Changes to an antibody Fv modeled against ribosomal protein uL22

The target was bacterial large ribosomal subunit protein uL22: MEVSATAKYVRMSPQRGRAIARELPGLEINQAMATLAFMPNRAAAEIAKVVKSAAANAEHNYALDRDALRIQSVVVNDGPALRRFRAKSRGRVGMYVKRSGHITVTVEDGMT

The starting Fv, with its heavy chain (HC) and light chain (LC) each numbered sequentially, was: VH: EVQLVESGGGLVQPGGSLRLSCAASGLTVSKSIMRWVRQAPGKGLEWVSLITRTGYTNYADSVKGRFIISRHNSKNILYLQMNSLRAEDTAVYFCARFRRRSGLDVWGQGTAVTVSA VL: DIQLTQSPSFLSASVGDRVTITCRASQGIEKYLAWYQQKPGRAPKLLIYAASNLRSGVPSRFSGSGSGTVFTLTISSLQPEDFATYYCQQNYLARATFGQGTKLEIK

This is the structural model for those sequences.
Amino acid sequence: MEVSATAKYVRMSPQRGRAIARELPGLEINQAMATLAFMPNRAAAEIAKVVKSAAANAEHNYALDRDALRIQSVVVNDGPALRRFRAKSRGRVGMYVKRSGHITVTVEDGMT
Amino acid sequence: EVQLVESGGGLVQPGGSLRLSCAASGLTVSKSIMRWVRQAPGKGLEWVSLITRTGYTNYADSVKGRFIISRHNSKNILYLQMNSLRAEDTAVYFCARFRRRSGLDVWGQGTAVTVSA
Amino acid sequence: DIQLTQSPSFLSASVGDRVTITCRASQGIEKYLAWYQQKPGRAPKLLIYAASNLRSGVPSRFSGSGSGTVFTLTISSLQPEDFATYYCQQNYLARATFGQGTKLEIK
């Protein structure tokens, strides 16, 4: 059985999120949380929240054993980007982009 | 041998309170998903409350806010605190161990609760 | 919550008969269905889990089938000890609701 949680419109780099996401499949929930806790960046923190939510959904809604859950997949998709402009030297306008992503974590019960 | 034994049932007036106990042997309450299920006289089975291994609790809508499931880990006892009792709470109350793949595979014998003026 | 409806609610049959009890769920529950037998004054007893798996110690005349929303319990040749009330329960959600029961009586 697979149980998912999604966070949409998360302010983070989707590219960095995907790099982190590749490391998580197959990990137990506690292993995944520990791995993410050692990463000092916003994408890891946001993914950790979604892992926690997926595990809670599995336990609370489906009565799955949290200790038997494993990460089945972590998918990070691009969300909307906001273009921002600010003044720069010599009368120029600089552009920067506030990126967002959509994080979906799927956990699975190993054996019944 | 795995065994659950309920106690604490009895006669109580509407608005009263009662605490049911479920003593376990051969299984560890704190490592199990535990349930309370009740059966009114002549009626079917109704789930009442659950507690998970992590301590998450949930309740049927008919008892939410009035009943509190809890456990004492070192005594290996499950509890159901029943407050603001109503006539419709009259039932035999069973404790049981839940496993998602098999359902309620261990049951106690039940303890009778009568709520009557 | 998922509603389970059993049919029939009451069944009269003779020793040696084949009987079938149906459980219908208000939404898909895959194979997460259990069947219980309860005799008067006793706690329910698990017979079948995951729709079709017979619990150890349960006679082979009991069988279960179905998936999704419709499930059946079949007793191939009734014995005197099989006269009881039977309940289905969905184990798909943590809030694991029961069917209303089917009382099986001797004719």

All structures here were computed, and every effect on binding is a prediction drawn from them, not a measurement.

1. The first mutant changed LC tyrosine 32 to glutamate and LC leucine 93 to proline. Its predicted affinity fell sharply, and it had no reliable binding pose. LC Tyr32, in CDR-L1, had only grazed target Met1, whereas LC Leu93, in CDR-L3, had packed against target Tyr62. Proline restricts the backbone and may have distorted that loop, although the new charge could also have contributed. The starting design was kept.

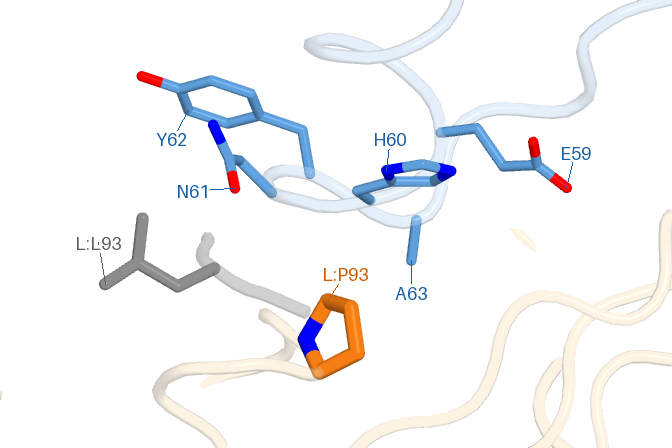
LC leucine 93 to proline, overlaid on the earlier pose near target Glu59 to Ala63, with the old side chain gray, the new one orange and target residues blue. Only one of the repeated predictions is pictured each time, with dashes for its possible hydrogen bonds; the text follows the consensus of the predictions, so the two can differ.

2. The next changes were HC arginine 53 to lysine, HC glycine 103 to proline and LC asparagine 53 to serine. Together they would probably improve binding, and this became the best design so far. In CDR-H2, HC Lys53 preserved arginine's packing on target Asp65 and its salt bridges to Asp65 and Asp67. Neither other position touched the target steadily, and HC Phe98 lost its packing on target Ala63, so the contacts did not explain the gain.

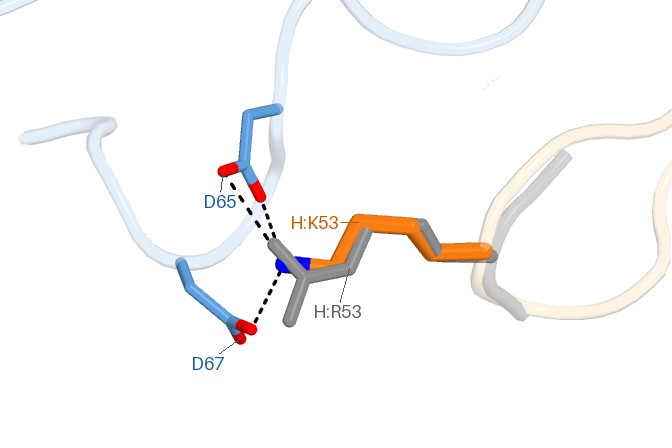
HC arginine 53 to lysine, beside target Asp65 and Asp67.

3. With HC lysine 53 changed to serine and LC tyrosine 92 to phenylalanine, the Fv was predicted to bind more loosely, and the changes were dropped. LC Phe92 packed on target Met1 and Tyr62 just as tyrosine had. HC Ser53, short and neutral, offered only hydrogen bonding to target Asp65 in place of the salt bridges, making lost charge pairing the likelier cause.

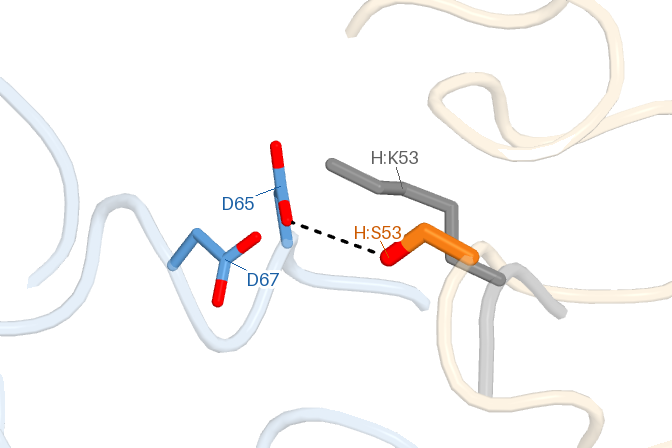
HC lysine 53 to serine, with target Asp65 and Asp67.

4. Changing HC phenylalanine 98 to leucine and HC arginine 100 to lysine, both in CDR-H3, was likely an improvement, and the mutant became the best design so far. HC Arg100 had by then formed a salt bridge with target Asp109. Lysine instead packed on target Met1 and Leu64 and hydrogen-bonded to the Tyr62 backbone, as arginine had at the start. HC Leu98 gave up only a faint contact with target Ala63. The restored contacts plausibly helped, but neither change was tested alone.

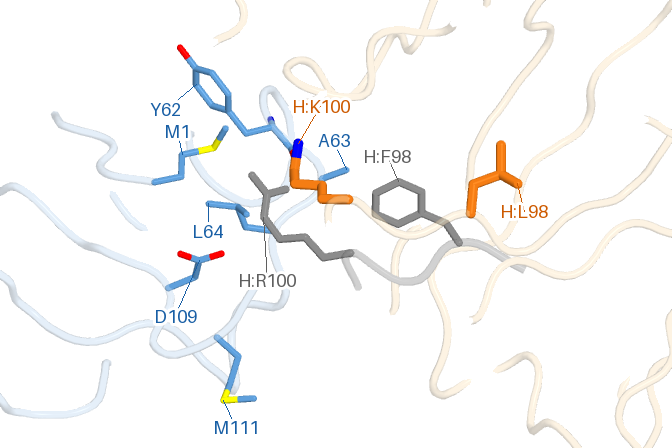
HC arginine 100 to lysine and phenylalanine 98 to leucine, among target Met1, Tyr62, Ala63, Leu64, Asp109 and Met111.

5. The mutant with LC tyrosine 32 to leucine and LC leucine 93 to proline showed greatly reduced binding in the prediction and was discarded. The original residues had packed on target Met1 and Tyr62, respectively; the mutant could not be placed with confidence. The same result with glutamate or leucine at LC position 32 cast suspicion on the shared proline, though both mutants also lacked the tyrosine.

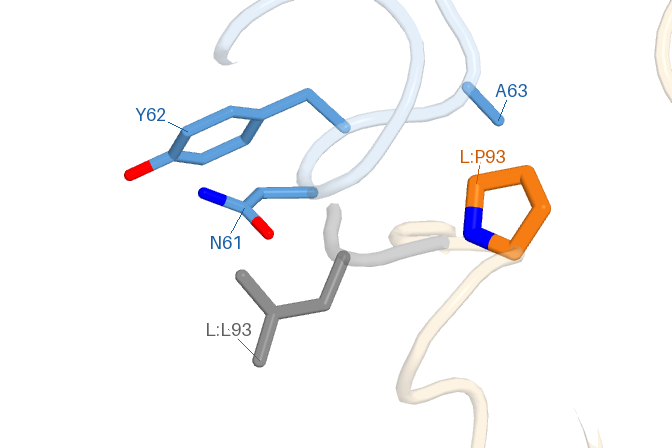
LC leucine 93 to proline, superimposed on the earlier pose by target Asn61, Tyr62 and Ala63.

6. HC lysine 53 to asparagine, with LC tyrosine 32 to lysine, greatly weakened predicted affinity and was not retained. HC Asn53 hydrogen-bonded to target Asp65 and Asp67 but, like serine, could not pair with their charges. LC Lys32 still packed on target Met1. Elsewhere, HC Tyr56 moved from target His60 to Glu59 and HC Lys100 left Met1, while HC Ile33 and Thr54 gained packing on target Asp65 and Arg66, respectively. The new contacts evidently did not compensate.

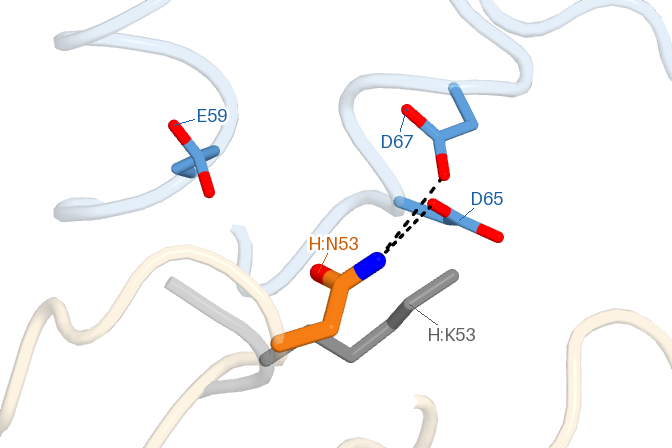
HC lysine 53 to asparagine, near target Glu59, Asp65 and Asp67.

7. This mutant combined HC lysine 100 to arginine, HC arginine 101 to alanine and LC alanine 94 to leucine. Its computed affinity decreased steeply, no dependable pose emerged, and it was set aside. HC Lys100 had engaged target Met1, Tyr62 and Leu64, and HC Arg101 target Thr112. LC Ala94 had nestled against target Asn61, Tyr62 and Ala63, with backbone-to-backbone hydrogen bonding to Asn61. Leucine may have crowded that close approach, although the HC changes could have shared the blame.

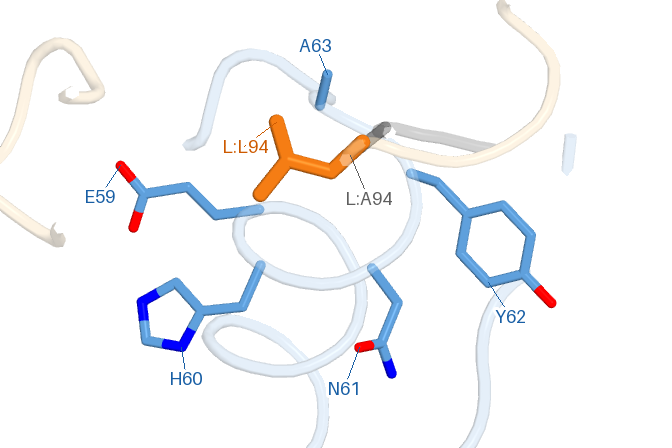
LC alanine 94 to leucine, alongside target Glu59 to Ala63.

8. If HC arginine 101 were changed to phenylalanine and LC tyrosine 32 to tryptophan, binding would probably be much the same, so the best design so far stood. HC Phe101 traded packing and backbone hydrogen bonding at target Thr112 for packing on Met1, Leu64 and Asp109. LC Trp32 only brushed target Met1, where tyrosine had packed. Either both positions tolerated these aromatic rings or gains and losses canceled.

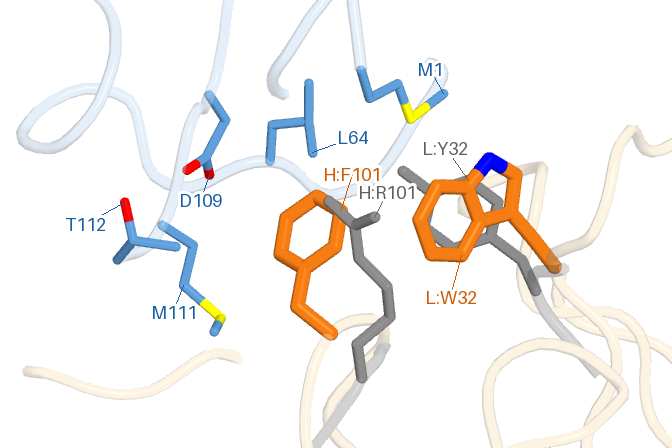
HC arginine 101 to phenylalanine and LC tyrosine 32 to tryptophan, with target Met1, Leu64, Asp109, Met111 and Thr112.

9. Once HC isoleucine 33 was changed to phenylalanine and HC threonine 52 to arginine, the Fv was expected to bind far more loosely. It lacked a credible pose and was rejected. HC Ile33, in CDR-H1, had packed on target Ala63, and HC Thr52 had packed against and hydrogen-bonded to the helical target residue Glu59. Arginine might seem a natural partner for glutamate, but one or both larger side chains probably lacked room.

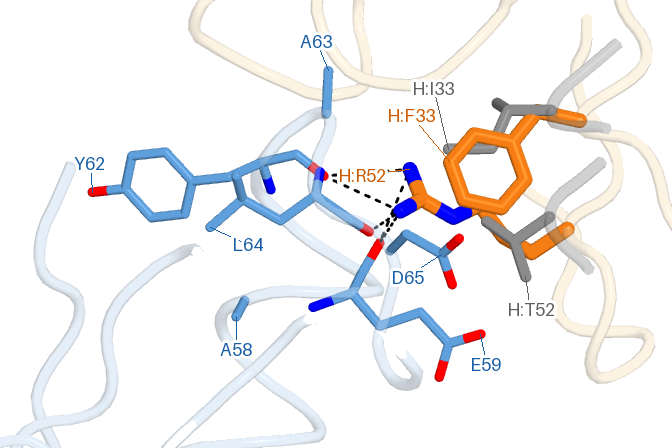
HC threonine 52 to arginine and isoleucine 33 to phenylalanine, near target Ala58, Glu59 and Tyr62 to Asp65.

10. HC tyrosine 56 to glycine, with HC asparagine 58 to arginine, was likely a setback and was not carried forward. Where asparagine had scarcely reached target His60, HC Arg58 packed on it and hydrogen-bonded to its backbone and to Asn61. Glycine, however, removed the ring that had rested on His60. Lost aromatic packing, or a more flexible CDR-H2, may have outweighed the new bonds.

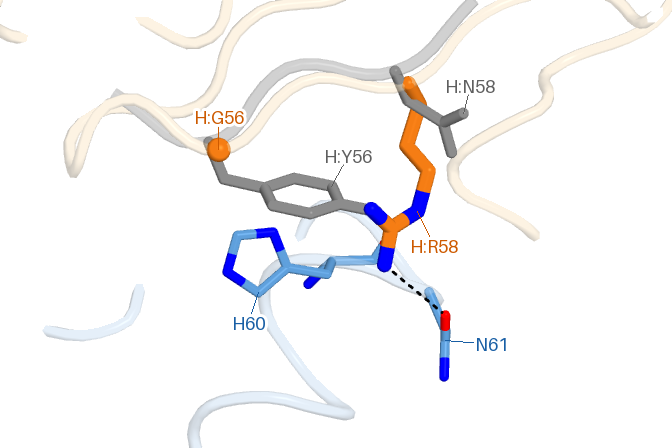
HC asparagine 58 to arginine and tyrosine 56 to glycine, beside target His60 and Asn61.

11. The mutant with HC lysine 100 to tyrosine and LC tyrosine 32 to valine showed reduced binding in the model and was dropped. HC Tyr100 packed on target Leu64 and Asp109 but lost lysine's contact with Met1 and its hydrogen bond to the Tyr62 backbone. The short LC Val32 made no lasting contact. Both positions thus released target Met1, which may have contributed to the decline.

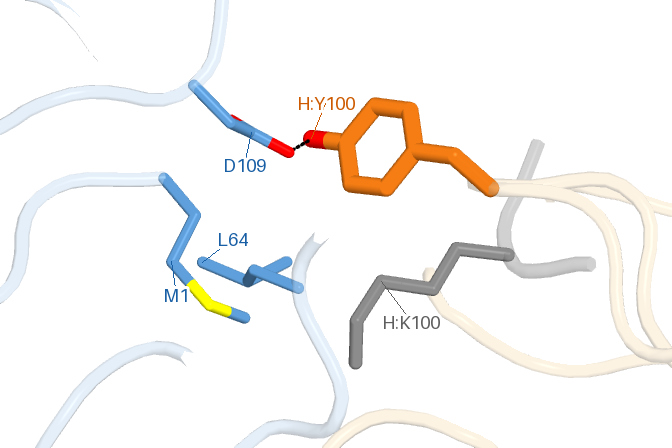
HC lysine 100 to tyrosine, with the old binder overlaid on the new pose near target Met1, Leu64 and Asp109.

12. HC threonine 54 to asparagine, LC tyrosine 32 to serine and LC alanine 94 to leucine together severely weakened predicted affinity. The mutant had no trustworthy pose and was abandoned. HC Thr54 had gripped target Glu59 through packing and hydrogen bonds, and LC Tyr32 had packed on target Met1. Either loss could have mattered, but the recurrence of LC Leu94 again suggested crowding at target Asn61 to Ala63.

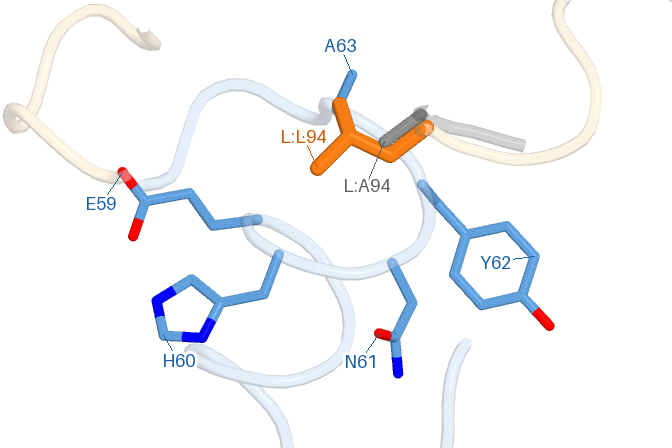
LC alanine 94 to leucine, laid over the earlier pose by target Glu59 to Ala63.

13. With HC threonine 52 to arginine and LC tyrosine 32 to isoleucine, modeled affinity decreased greatly, and neither change was kept. No convincing pose replaced the one in which these positions had met target Glu59 and Met1, respectively. HC Arg52 had now accompanied a steep loss even with HC Ile33 intact, supporting a need for a small residue there, although the LC change prevented a clean test.

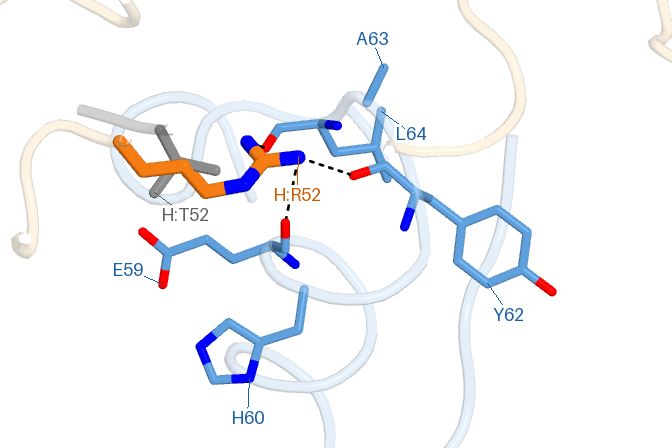
HC threonine 52 to arginine, with target Glu59, His60 and Tyr62 to Leu64.

14. If HC lysine 53 were returned to arginine and LC alanine 94 changed to valine, binding would probably be badly compromised, so the mutant was rejected. HC Arg53 kept the salt bridges to target Asp65 and Asp67 and added packing on Asp67. LC Val94 kept the backbone hydrogen bond to target Asn61 but exchanged packing on Tyr62 for His60. Since arginine preserved the charge pairing, valine's branched bulk seemed the likelier cause.

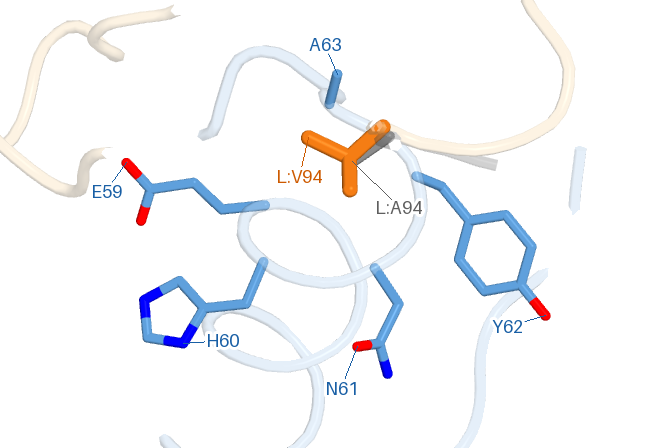
LC alanine 94 to valine, next to target Glu59 to Ala63.

15. Once LC leucine 93 was changed to valine and LC alanine 96 to isoleucine, the Fv was predicted to bind more tightly, and this became the best design so far. LC Val93 packed on target Tyr62 as leucine had, and LC position 96 had no steady target contact before or after. The contacts left the gain unexplained; a better-supported CDR-L3 was one possibility.

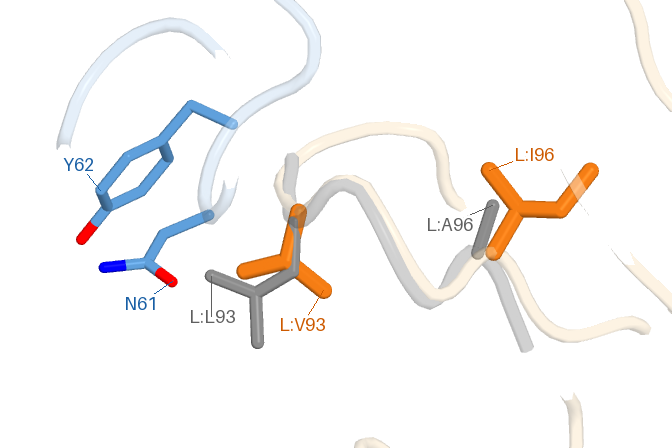
LC leucine 93 to valine and alanine 96 to isoleucine, near target Asn61 and Tyr62.

16. HC arginine 35 to serine, HC arginine 101 to leucine and LC tyrosine 32 to isoleucine were together likely a major setback and were discarded. The HC arginines' faint contacts with target Ala63 and Met111, respectively, disappeared, and LC Ile32 only skimmed target Met1. HC Tyr56 and Asn58 gained contacts with target Glu59 and His60, but HC Ile33 left target Ala63 and LC Tyr92 left target Tyr62. Residues with little direct contact may therefore have supported their neighbors.

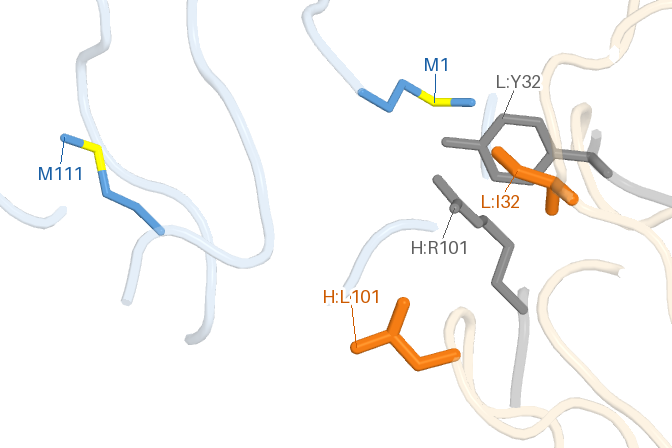
HC arginine 101 to leucine and LC tyrosine 32 to isoleucine, with target Met1 and Met111.

Mutant 15 was the best overall, with a confidently modeled interface and far better predicted binding than the start. It carried HC Lys53, Leu98, Lys100 and Pro103 and LC Ser53, Val93 and Ile96.

Its sequence was: VH: EVQLVESGGGLVQPGGSLRLSCAASGLTVSKSIMRWVRQAPGKGLEWVSLITKTGYTNYADSVKGRFIISRHNSKNILYLQMNSLRAEDTAVYFCARLRKRSPLDVWGQGTAVTVSA VL: DIQLTQSPSFLSASVGDRVTITCRASQGIEKYLAWYQQKPGRAPKLLIYAASSLRSGVPSRFSGSGSGTVFTLTISSLQPEDFATYYCQQNYVARITFGQGTKLEIK

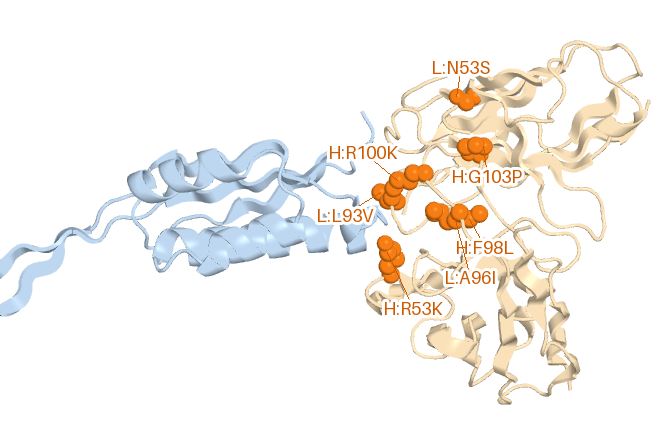
The whole final complex, with the target pale blue, the binder pale orange and side chains that differ from the start as orange spheres.

The predictions favored a binder fitted closely to target Glu59 through Asp67 and to Met1. Target Asp65 and Asp67 called for a positive side chain at HC position 53, with lysine in the best design, and target Glu59 for small hydrogen-bonding threonines at HC positions 52 and 54. HC Lys100 suited target Met1, Leu64 and the Tyr62 backbone. Aromatic rings at HC position 56 and LC positions 32 and 92 covered target His60, Met1 and Tyr62, while aliphatic HC Ile33 and LC Val93 packed on target Ala63 and Tyr62. LC position 94 appeared to need alanine's small size beside the backbone of target Asn61.

Because changes always came in groups, individual preferences remained inferences. The predictions argued against bulk at LC position 94 or HC positions 33 and 52, proline at LC position 93, a neutral residue at HC position 53, and removing the rings at HC position 56 or LC position 32.